A tyrosine stands at the end of a short helix in the target, a SnoaL-like domain-containing protein from Sordariales. Its ring belongs to a largely nonpolar surface that continues along the adjoining loop and is flanked by helices bearing polar and charged groups. A minibinder of 74 residues is modelled against this site. All structures and binding effects described here are inferred by computation, not observed in experiment.

Target sequence: MSPAHHAELREAIKKTVDMFVRGYQVASEHKDTKYLSTVLTPDCTRYFSPASFLVLYGAPPGVGLDNAAYEASFAAELPYGWCVGSDLANVTIDTDARTAAATSTYTMQFADGTTLADFEFAWFLNFSADGARVSKIVEWVDATTTGTFHAKIKELQAKAEAGEK

Starting binder sequence: SDLLAILEKAGSNQKKLLEALEYAREVVKKSDIPEKPELLERVDDKIKALKNGFTIYAFLIYLFRRIERILEEN

Predicted complex (target, then binder):
Amino acid sequence: MSPAHHAELREAIKKTVDMFVRGYQVASEHKDTKYLSTVLTPDCTRYFSPASFLVLYGAPPGVGLDNAAYEASFAAELPYGWCVGSDLANVTIDTDARTAAATSTYTMQFADGTTLADFEFAWFLNFSADGARVSKIVEWVDATTTGTFHAKIKELQAKAEAGEK
Amino acid sequence: SDLLAILEKAGSNQKKLLEALEYAREVVKKSDIPEKPELLERVDDKIKALKNGFTIYAFLIYLFRRIERILEEN
């Protein structure tokens, strides 16, 4: 691979990482889960870490979600909590491997008017040959803040169902 | 065979999600497949997580799809 090709690939991956990280906010703004997957390959698979997070949520090691399953999960939460701020940091790109690592920090808005700030993630991503799409995701979560987010979502879901009765 | 439909109907309702998991457990329990001990463990892990308030709908979809696939292959 020539130096010019590496430079082009690096710029493509950099743009794709930014679009990926911002996708949560864009999907929230449009209320459309398809924005989570426009930057992904159709066969993209999402994995989760650390192992303690999987144990806490009763998920097996190596659980891999396809785009549709993840979209359905996001859609289930979207009426109750959504992303209103996103920040990308710590981007590291390997053009030979077509991988990147990055961190993101989100601000979430809840339907009751409260917010969750400093919702932090780390990402390990693989890319298509042209760098324009993500082909594999390893999502590293903070189980404490993720638990706080899901506890709030469940609280609001339960209130909505009680009001329906 | 109707596992995913039951899960979809449950949506985010915690009581209905538990009912869907209990149903899946019975379906696996009544099956005669080599994966039964492992699948029962996976369902029981998910029931425990749900009761403790640790639920991600996508992980339920993953489990239910896996059960349906294995049952169809046997």

The tyrosine is target Tyr57, and binder Ala49, Phe54, Ile56 and Phe59 gather around it in the starting model. The binder's fourth helix lies along the adjoining target loop, while binder Ser12, Asn13 and Gln14 meet the helix carrying target Lys154, Gln157 and Glu161. Each variant is made from, and compared with, the best design so far, called the reference.

## Variant 1: R65S

Binding-wise, the R65S variant is predicted to be impaired. Arg65, in the binder's fourth helix, forms a salt bridge with target Asp66, whereas serine keeps no lasting contact. A short, neutral side chain offers neither the reach nor the charge to pair with that carboxylate, which probably explains the loss. Arg65 stays.

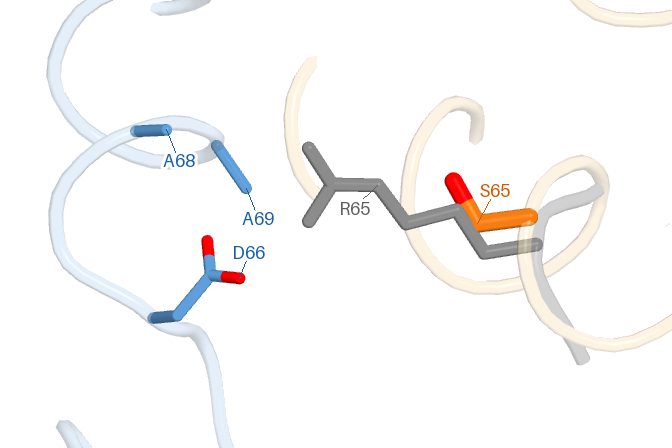
R65S beside target Asp66, Ala68 and Ala69, with the old side chain gray, the new one orange and the target residues blue. Here and below, any dashes link polar atoms that lie close in one sampled model; the text follows the consensus of the predictions, so the two can differ.

## Variant 2: F54I

What F54I produces is much weaker predicted binding. Phe54, in the loop before the binder's fourth helix, rests against target Leu56 and Tyr57; with isoleucine, the binder can no longer be placed reliably. Both side chains are nonpolar, so hydrophobicity alone seems insufficient. Isoleucine branches next to the backbone and may strain the loop or fall short of the target. The substitution is discarded.

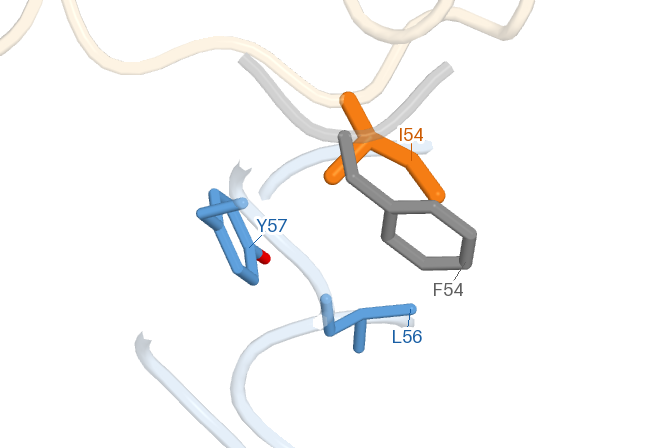
F54I with target Leu56 and Tyr57.

## Variant 3: F54Y+I56V+R65N

The computed outcome of F54Y+I56V+R65N is a loss of binding. In the binder loop, Tyr54 preserves the contacts with target Leu56 and Tyr57, but Val56, a carbon smaller than isoleucine, gives up target Phe53 and His150 and retains only Tyr57. Binder Asn65 loses the salt bridge to target Asp66. Thinner packing and the missing charge are both plausible causes, though their shares cannot be separated. The reference stands.

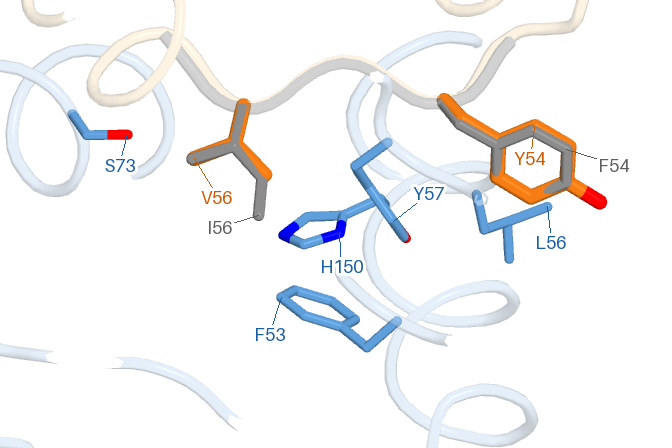
I56V and F54Y among target Phe53, Leu56, Tyr57, Ser73 and His150.

## Variant 4: R42Q

The modelled interface after R42Q is plausibly as stable as before. Arg42, in the binder's third helix, leans on target Pro60, and glutamine does likewise, while binder Asp45 gains a contact with target Gly58. Proline offers no charge to pair with, so the methylene groups of either side chain may serve equally. The substitution is not carried forward.

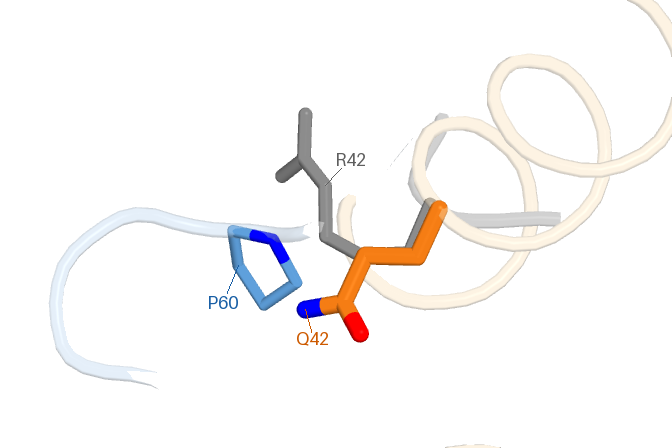
R42Q next to target Pro60.

## Variant 5: G53Q+F54W+A58L

In predicted binding, the G53Q+F54W+A58L variant is severely impaired. In the reference, binder loop residue Gly53 grazes target Lys154, and Phe54 meets target Leu56 and Tyr57. Ala58, in the fourth helix, touches target Leu65 and makes a backbone hydrogen bond with target Ser73. The variant yields no credible bound arrangement. Every substitution adds bulk, which suggests crowding, but none can be singled out and none is kept.

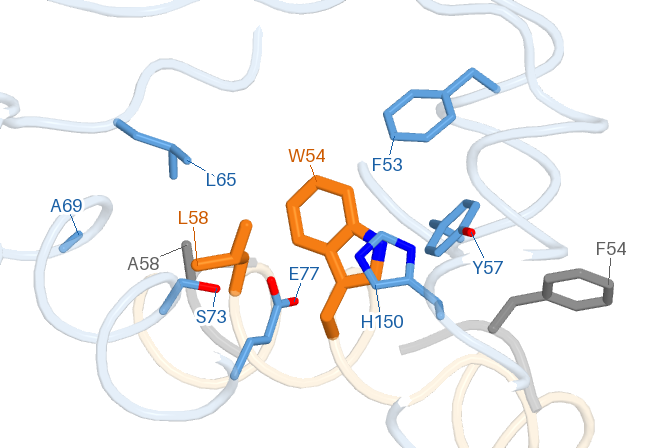
F54W and A58L, laid onto the earlier design's pose, with target Phe53, Tyr57, Leu65, Ala69, Ser73, Glu77 and His150.

## Variant 6: F54R

What F54R produces, where the target is concerned, is tighter predicted binding. Arginine lies against target Leu56 and Tyr57 just as phenylalanine does, so the contacts do not explain the gain. Its flexible stem may supply the packing while its charged tip remains hydrated, and an aromatic ring appears dispensable in this part of the binder loop. This variant becomes the reference.

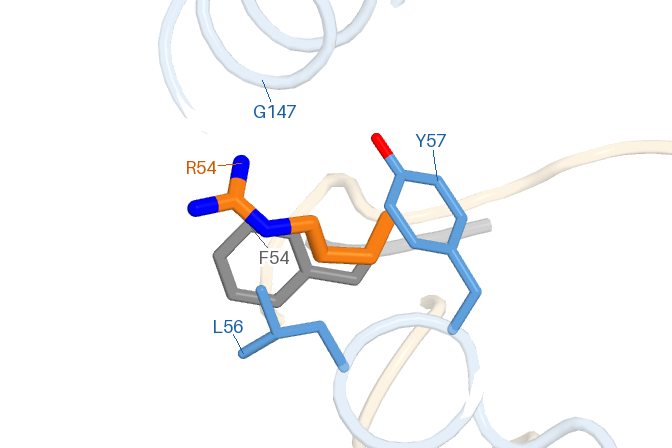
F54R with target Leu56, Tyr57 and Gly147.

## Variant 7: L50M

The expected outcome of L50M is no real change in binding. Leu50, in the binder's third helix, engages target Lys154 through a backbone hydrogen bond, and methionine preserves it. A main-chain interaction should be fairly indifferent to an exchange between nonpolar side chains of similar size. The reference keeps Leu50.

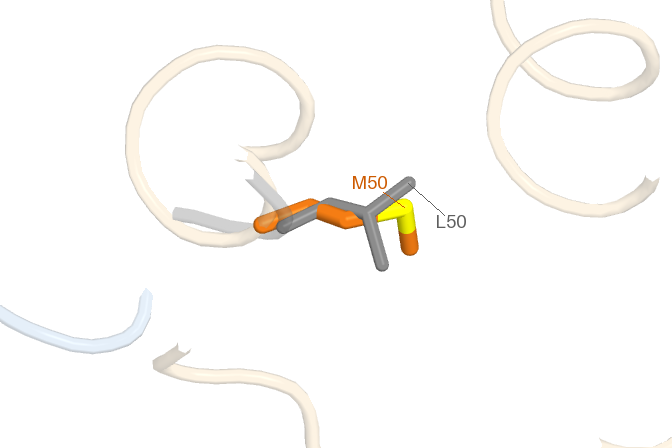
L50M, with no target residue near enough to be drawn.

## Variant 8: Y62M

After Y62M, the computed interface is about as stable as before. Tyr62, in the binder's fourth helix, contacts target Val63 in the current reference; methionine keeps that contact and also reaches target Leu65. A flexible thioether apparently covers this nonpolar stretch about as well as a ring, and the added contact brings no clear advantage. Tyr62 is retained.

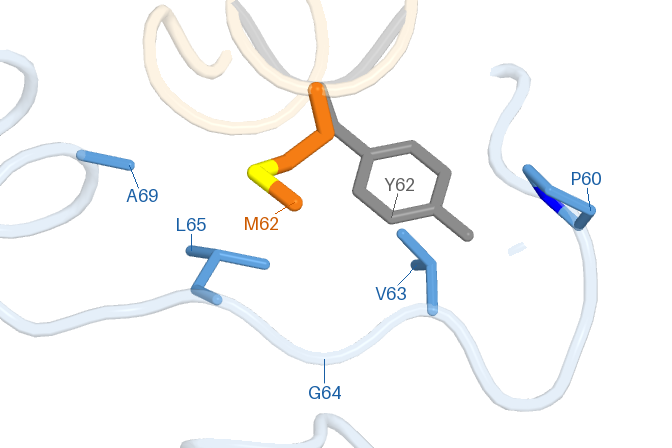
Y62M among target Pro60, Val63, Gly64, Leu65 and Ala69.

## Variant 9: A58G

Binding-wise, the A58G variant is predicted to be improved. Binder Ala58 sits against target Leu65 and Ala69, and glycine surrenders that packing while keeping the backbone hydrogen bond with target Ser73. The neighbouring binder Tyr57 loses its own backbone bond to that serine. These losses cannot account for a gain; possibly, removing the methyl group lets the fourth helix settle more comfortably against the target. Gly58 joins Arg54 in the reference.

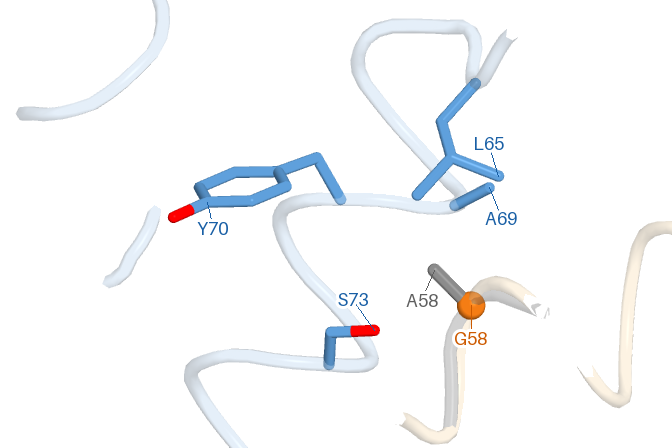
A58G facing target Leu65, Ala69, Tyr70 and Ser73.

## Variant 10: A49V+R54Y+I56A

What A49V+R54Y+I56A produces is weaker modelled binding. Val49, in the binder's third helix, still touches target Tyr57. Binder Tyr54 also keeps that partner, leaves target Leu56, and reaches target His150, Ile153 and Glu77, hydrogen bonding to the last. Ala56, however, only brushes target Tyr57 and Ser73, where isoleucine fits against target Phe53, Tyr57 and His150.

Elsewhere, binder Ser12 gains a contact with target Ala76, Asn13 a hydrogen bond to target Glu164, and Lys15 a backbone bond with target Glu161, while Phe59 parts from target Leu54. The new peripheral contacts may fail to repay the lost central packing, although no single substitution is isolated. The reference is unchanged.

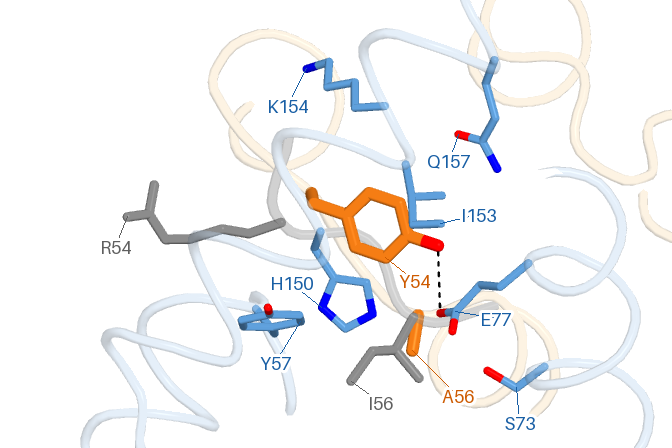
R54Y and I56A with target Tyr57, Ser73, Glu77, His150, Ile153, Lys154 and Gln157.

## Variant 11: N13W

The predicted outcome of N13W is a large loss of binding. Asn13, in the loop before the binder's second helix, lies against target Glu161. With tryptophan, no dependable model of the complex emerges, so its contacts are unknown. A bulky indole may be hard to accommodate where a small amide meets a charged surface. Asn13 stays.

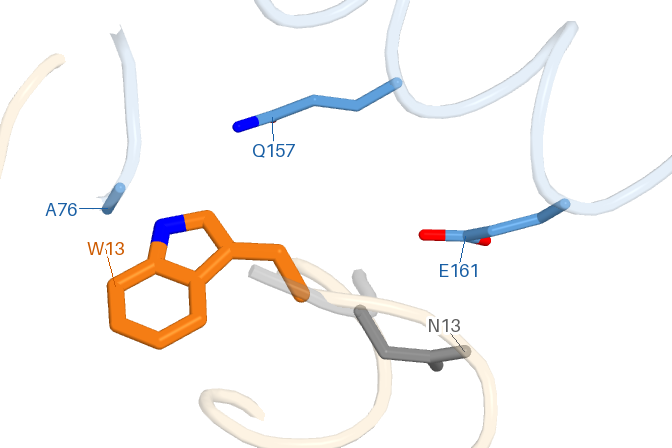
N13W, superimposed on the earlier design's pose, with target Ala76, Gln157 and Glu161.

## Variant 12: K15R

The interface after K15R is expected to be as stable as before. Lys15, in the binder's second helix, makes only glancing contact with target Glu161, as does arginine. The exchange conserves charge at the margin of the site, which probably leaves little to gain or lose. It is not adopted.

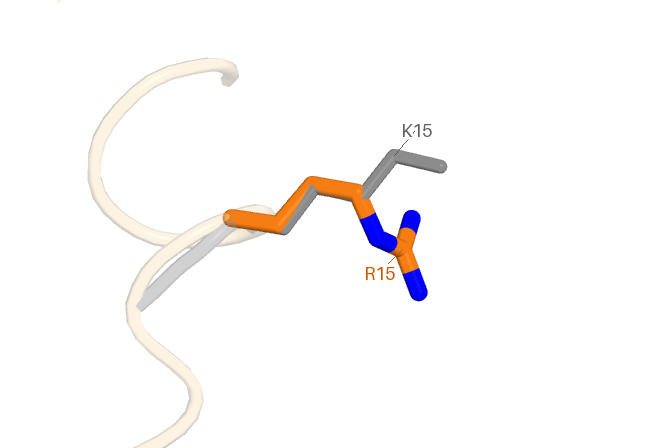
K15R, with no target residue within drawing range.

## Variant 13: Y62W

In computed binding, the Y62W variant is essentially unchanged. Binder Tyr62 now rests on target Pro60 and Val63, and tryptophan covers the same residues, while binder Arg42 regains contact with Pro60. Together with the methionine result, this suggests a surface that accepts several large side chains without needing the tyrosine hydroxyl. The reference remains as it is.

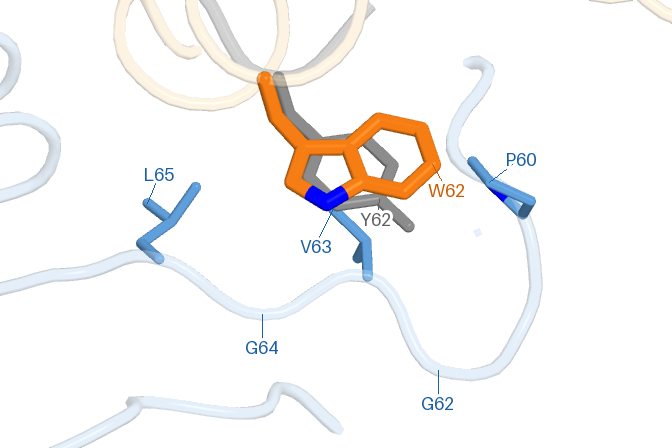
Y62W against target Pro60, Gly62, Val63, Gly64 and Leu65.

## Variant 14: N13R+K46E+Y57L

What N13R+K46E+Y57L produces is far weaker predicted binding. In the reference binder, Asn13 touches target Glu161, Lys46 of the third helix hydrogen bonds to the backbone of target Tyr57 and Gly58, and Tyr57 of the fourth helix covers target Ala72 and Ala76. The variant finds no convincing position on the target. Glutamate cannot donate lysine's hydrogen bonds, and leucine lacks tyrosine's broad face, but any of the substitutions could be responsible. All are dropped.

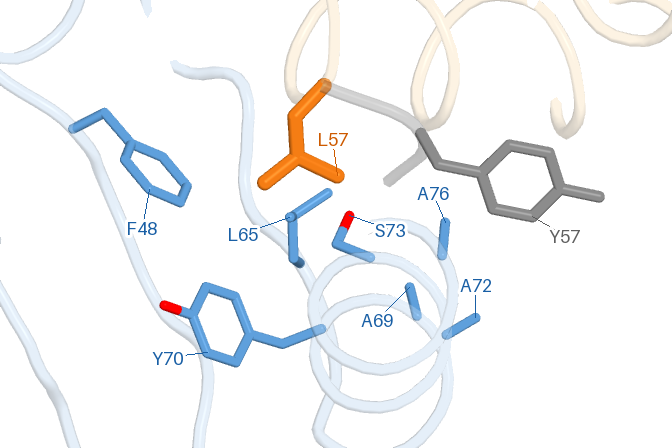
Binder Y57L, laid onto the earlier design's pose, with target Phe48, Leu65, Ala69, Tyr70, Ala72, Ser73 and Ala76.

## Variant 15: Q14D+K46F+Y62W

The modelled interface after Q14D+K46F+Y62W is plausibly more stable. Gln14, in the binder's second helix, touches target Lys154 and Glu161, with a hydrogen bond to target Gln157 and a backbone bond to Glu161. Aspartate engages only Lys154, now through a salt bridge. Binder Phe46 trades lysine's hydrogen bonds for packing against target Gly58 and Ala59, whose small size can let a ring approach the main chain. Trp62 stays on target Pro60 and Val63. Binder Arg42 also picks up Pro60, and Leu50 loses its backbone bond to Lys154.

Because Y62W alone is neutral, the gain probably involves the new ion pair, the new phenyl ring or both. All three substitutions enter the reference.

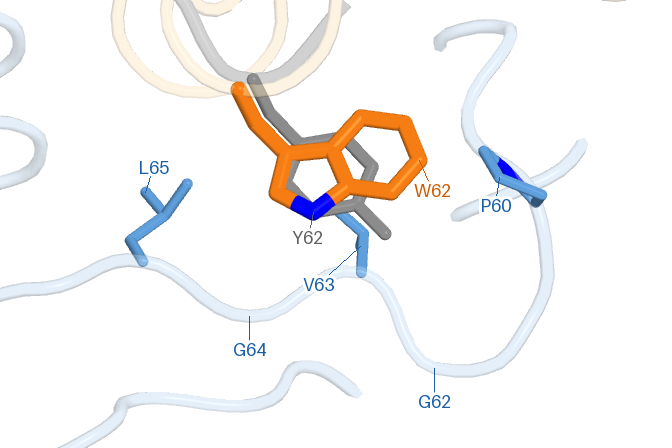
The Y62W substitution of this variant, with target Pro60, Gly62, Val63, Gly64 and Leu65.

## Variant 16: F59Q

The computed outcome of F59Q is a loss of binding to the target. Phe59 projects from the binder's fourth helix into a pocket lined by target Phe48, Phe53, Leu54, Tyr57, Ala59, Val63 and Leu65. Glutamine retains only Val63. Its amide is costly to remove from water and probably fills this nonpolar space poorly. A new hydrogen bond from binder Asn13 to target Glu161 and a contact between binder Phe46 and target Pro60 do not compensate. Phe59 is retained.

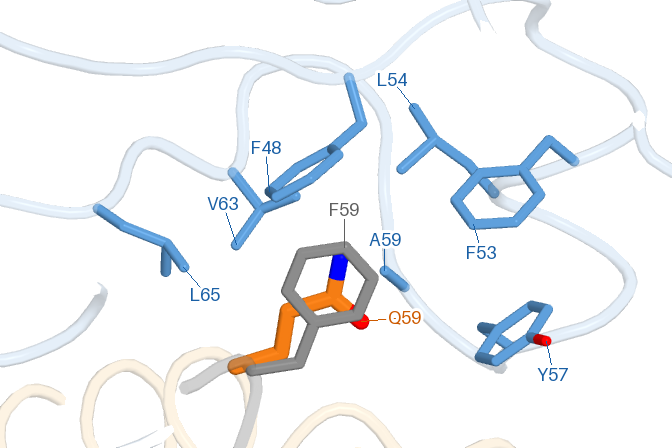
F59Q among target Phe48, Phe53, Leu54, Tyr57, Ala59, Val63 and Leu65.

## Variant 17: R42A

Binding-wise, the R42A variant is predicted to be about the same. Alanine loses arginine's contact with target Pro60 and only skims target Gly58, but binder Phe46, a turn along the third helix, now reaches the proline. That may offset the loss, or the arginine may simply contribute little, as the glutamine variant also suggests. The reference keeps Arg42.

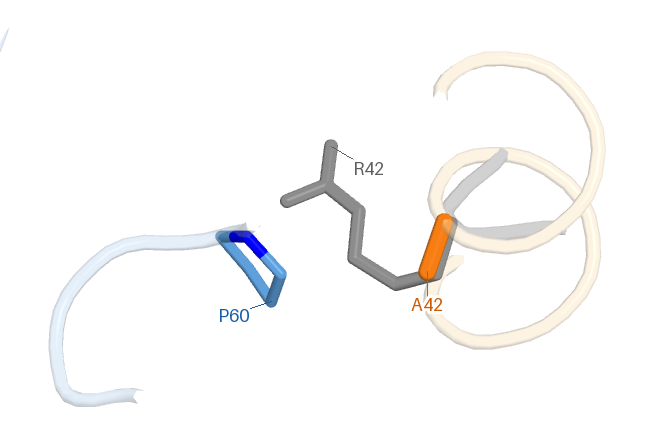
R42A beside target Pro60.

## The resulting design

The best design overall is variant 15, which carries Q14D+K46F+F54R+A58G+Y62W relative to the start. Its predicted binding is far better than that of the starting design, and its interface is modelled with confidence.

Final binder sequence: SDLLAILEKAGSNDKKLLEALEYAREVVKKSDIPEKPELLERVDDFIKALKNGRTIYGFLIWLFRRIERILEEN

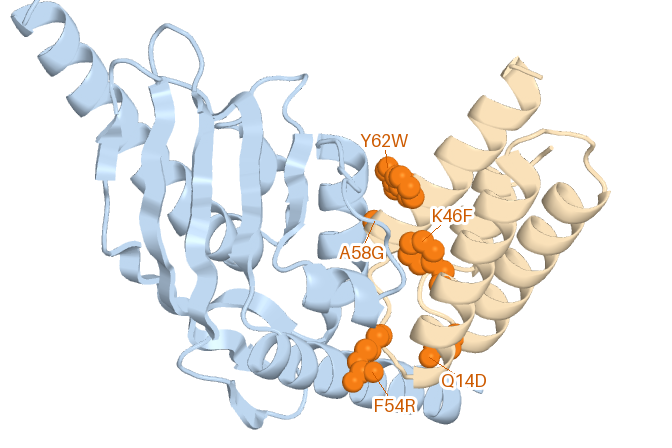
The whole final complex, with the target pale blue, the binder pale orange and the side chains that differ from the start as orange spheres.

The predictions favor a nonpolar centre, with binder Phe59 filling the pocket beside target Tyr57. A side chain as substantial as isoleucine also seems preferred at binder position 56, although smaller ones appear only in combined variants. Close by, single substitutions support arginine at binder position 54 and glycine at 58.

Around this centre, the models favor complementary charges: binder Arg65 opposite target Asp66, and binder Asp14 opposite target Lys154. The evidence for Asp14 is shared with Phe46, which lies over target Gly58 and Ala59. Binder position 62 accepts tyrosine, methionine or tryptophan, and positions 15, 42 and 50 tolerate the exchanges tried.

The binder substitutions to avoid, by these predictions, are a polar amide at 59, a short neutral residue at 65, isoleucine at 54 and tryptophan at 13. Enlarging positions 53, 54 and 58 together is also strongly disfavored, as is the combination of Arg13, Glu46 and Leu57.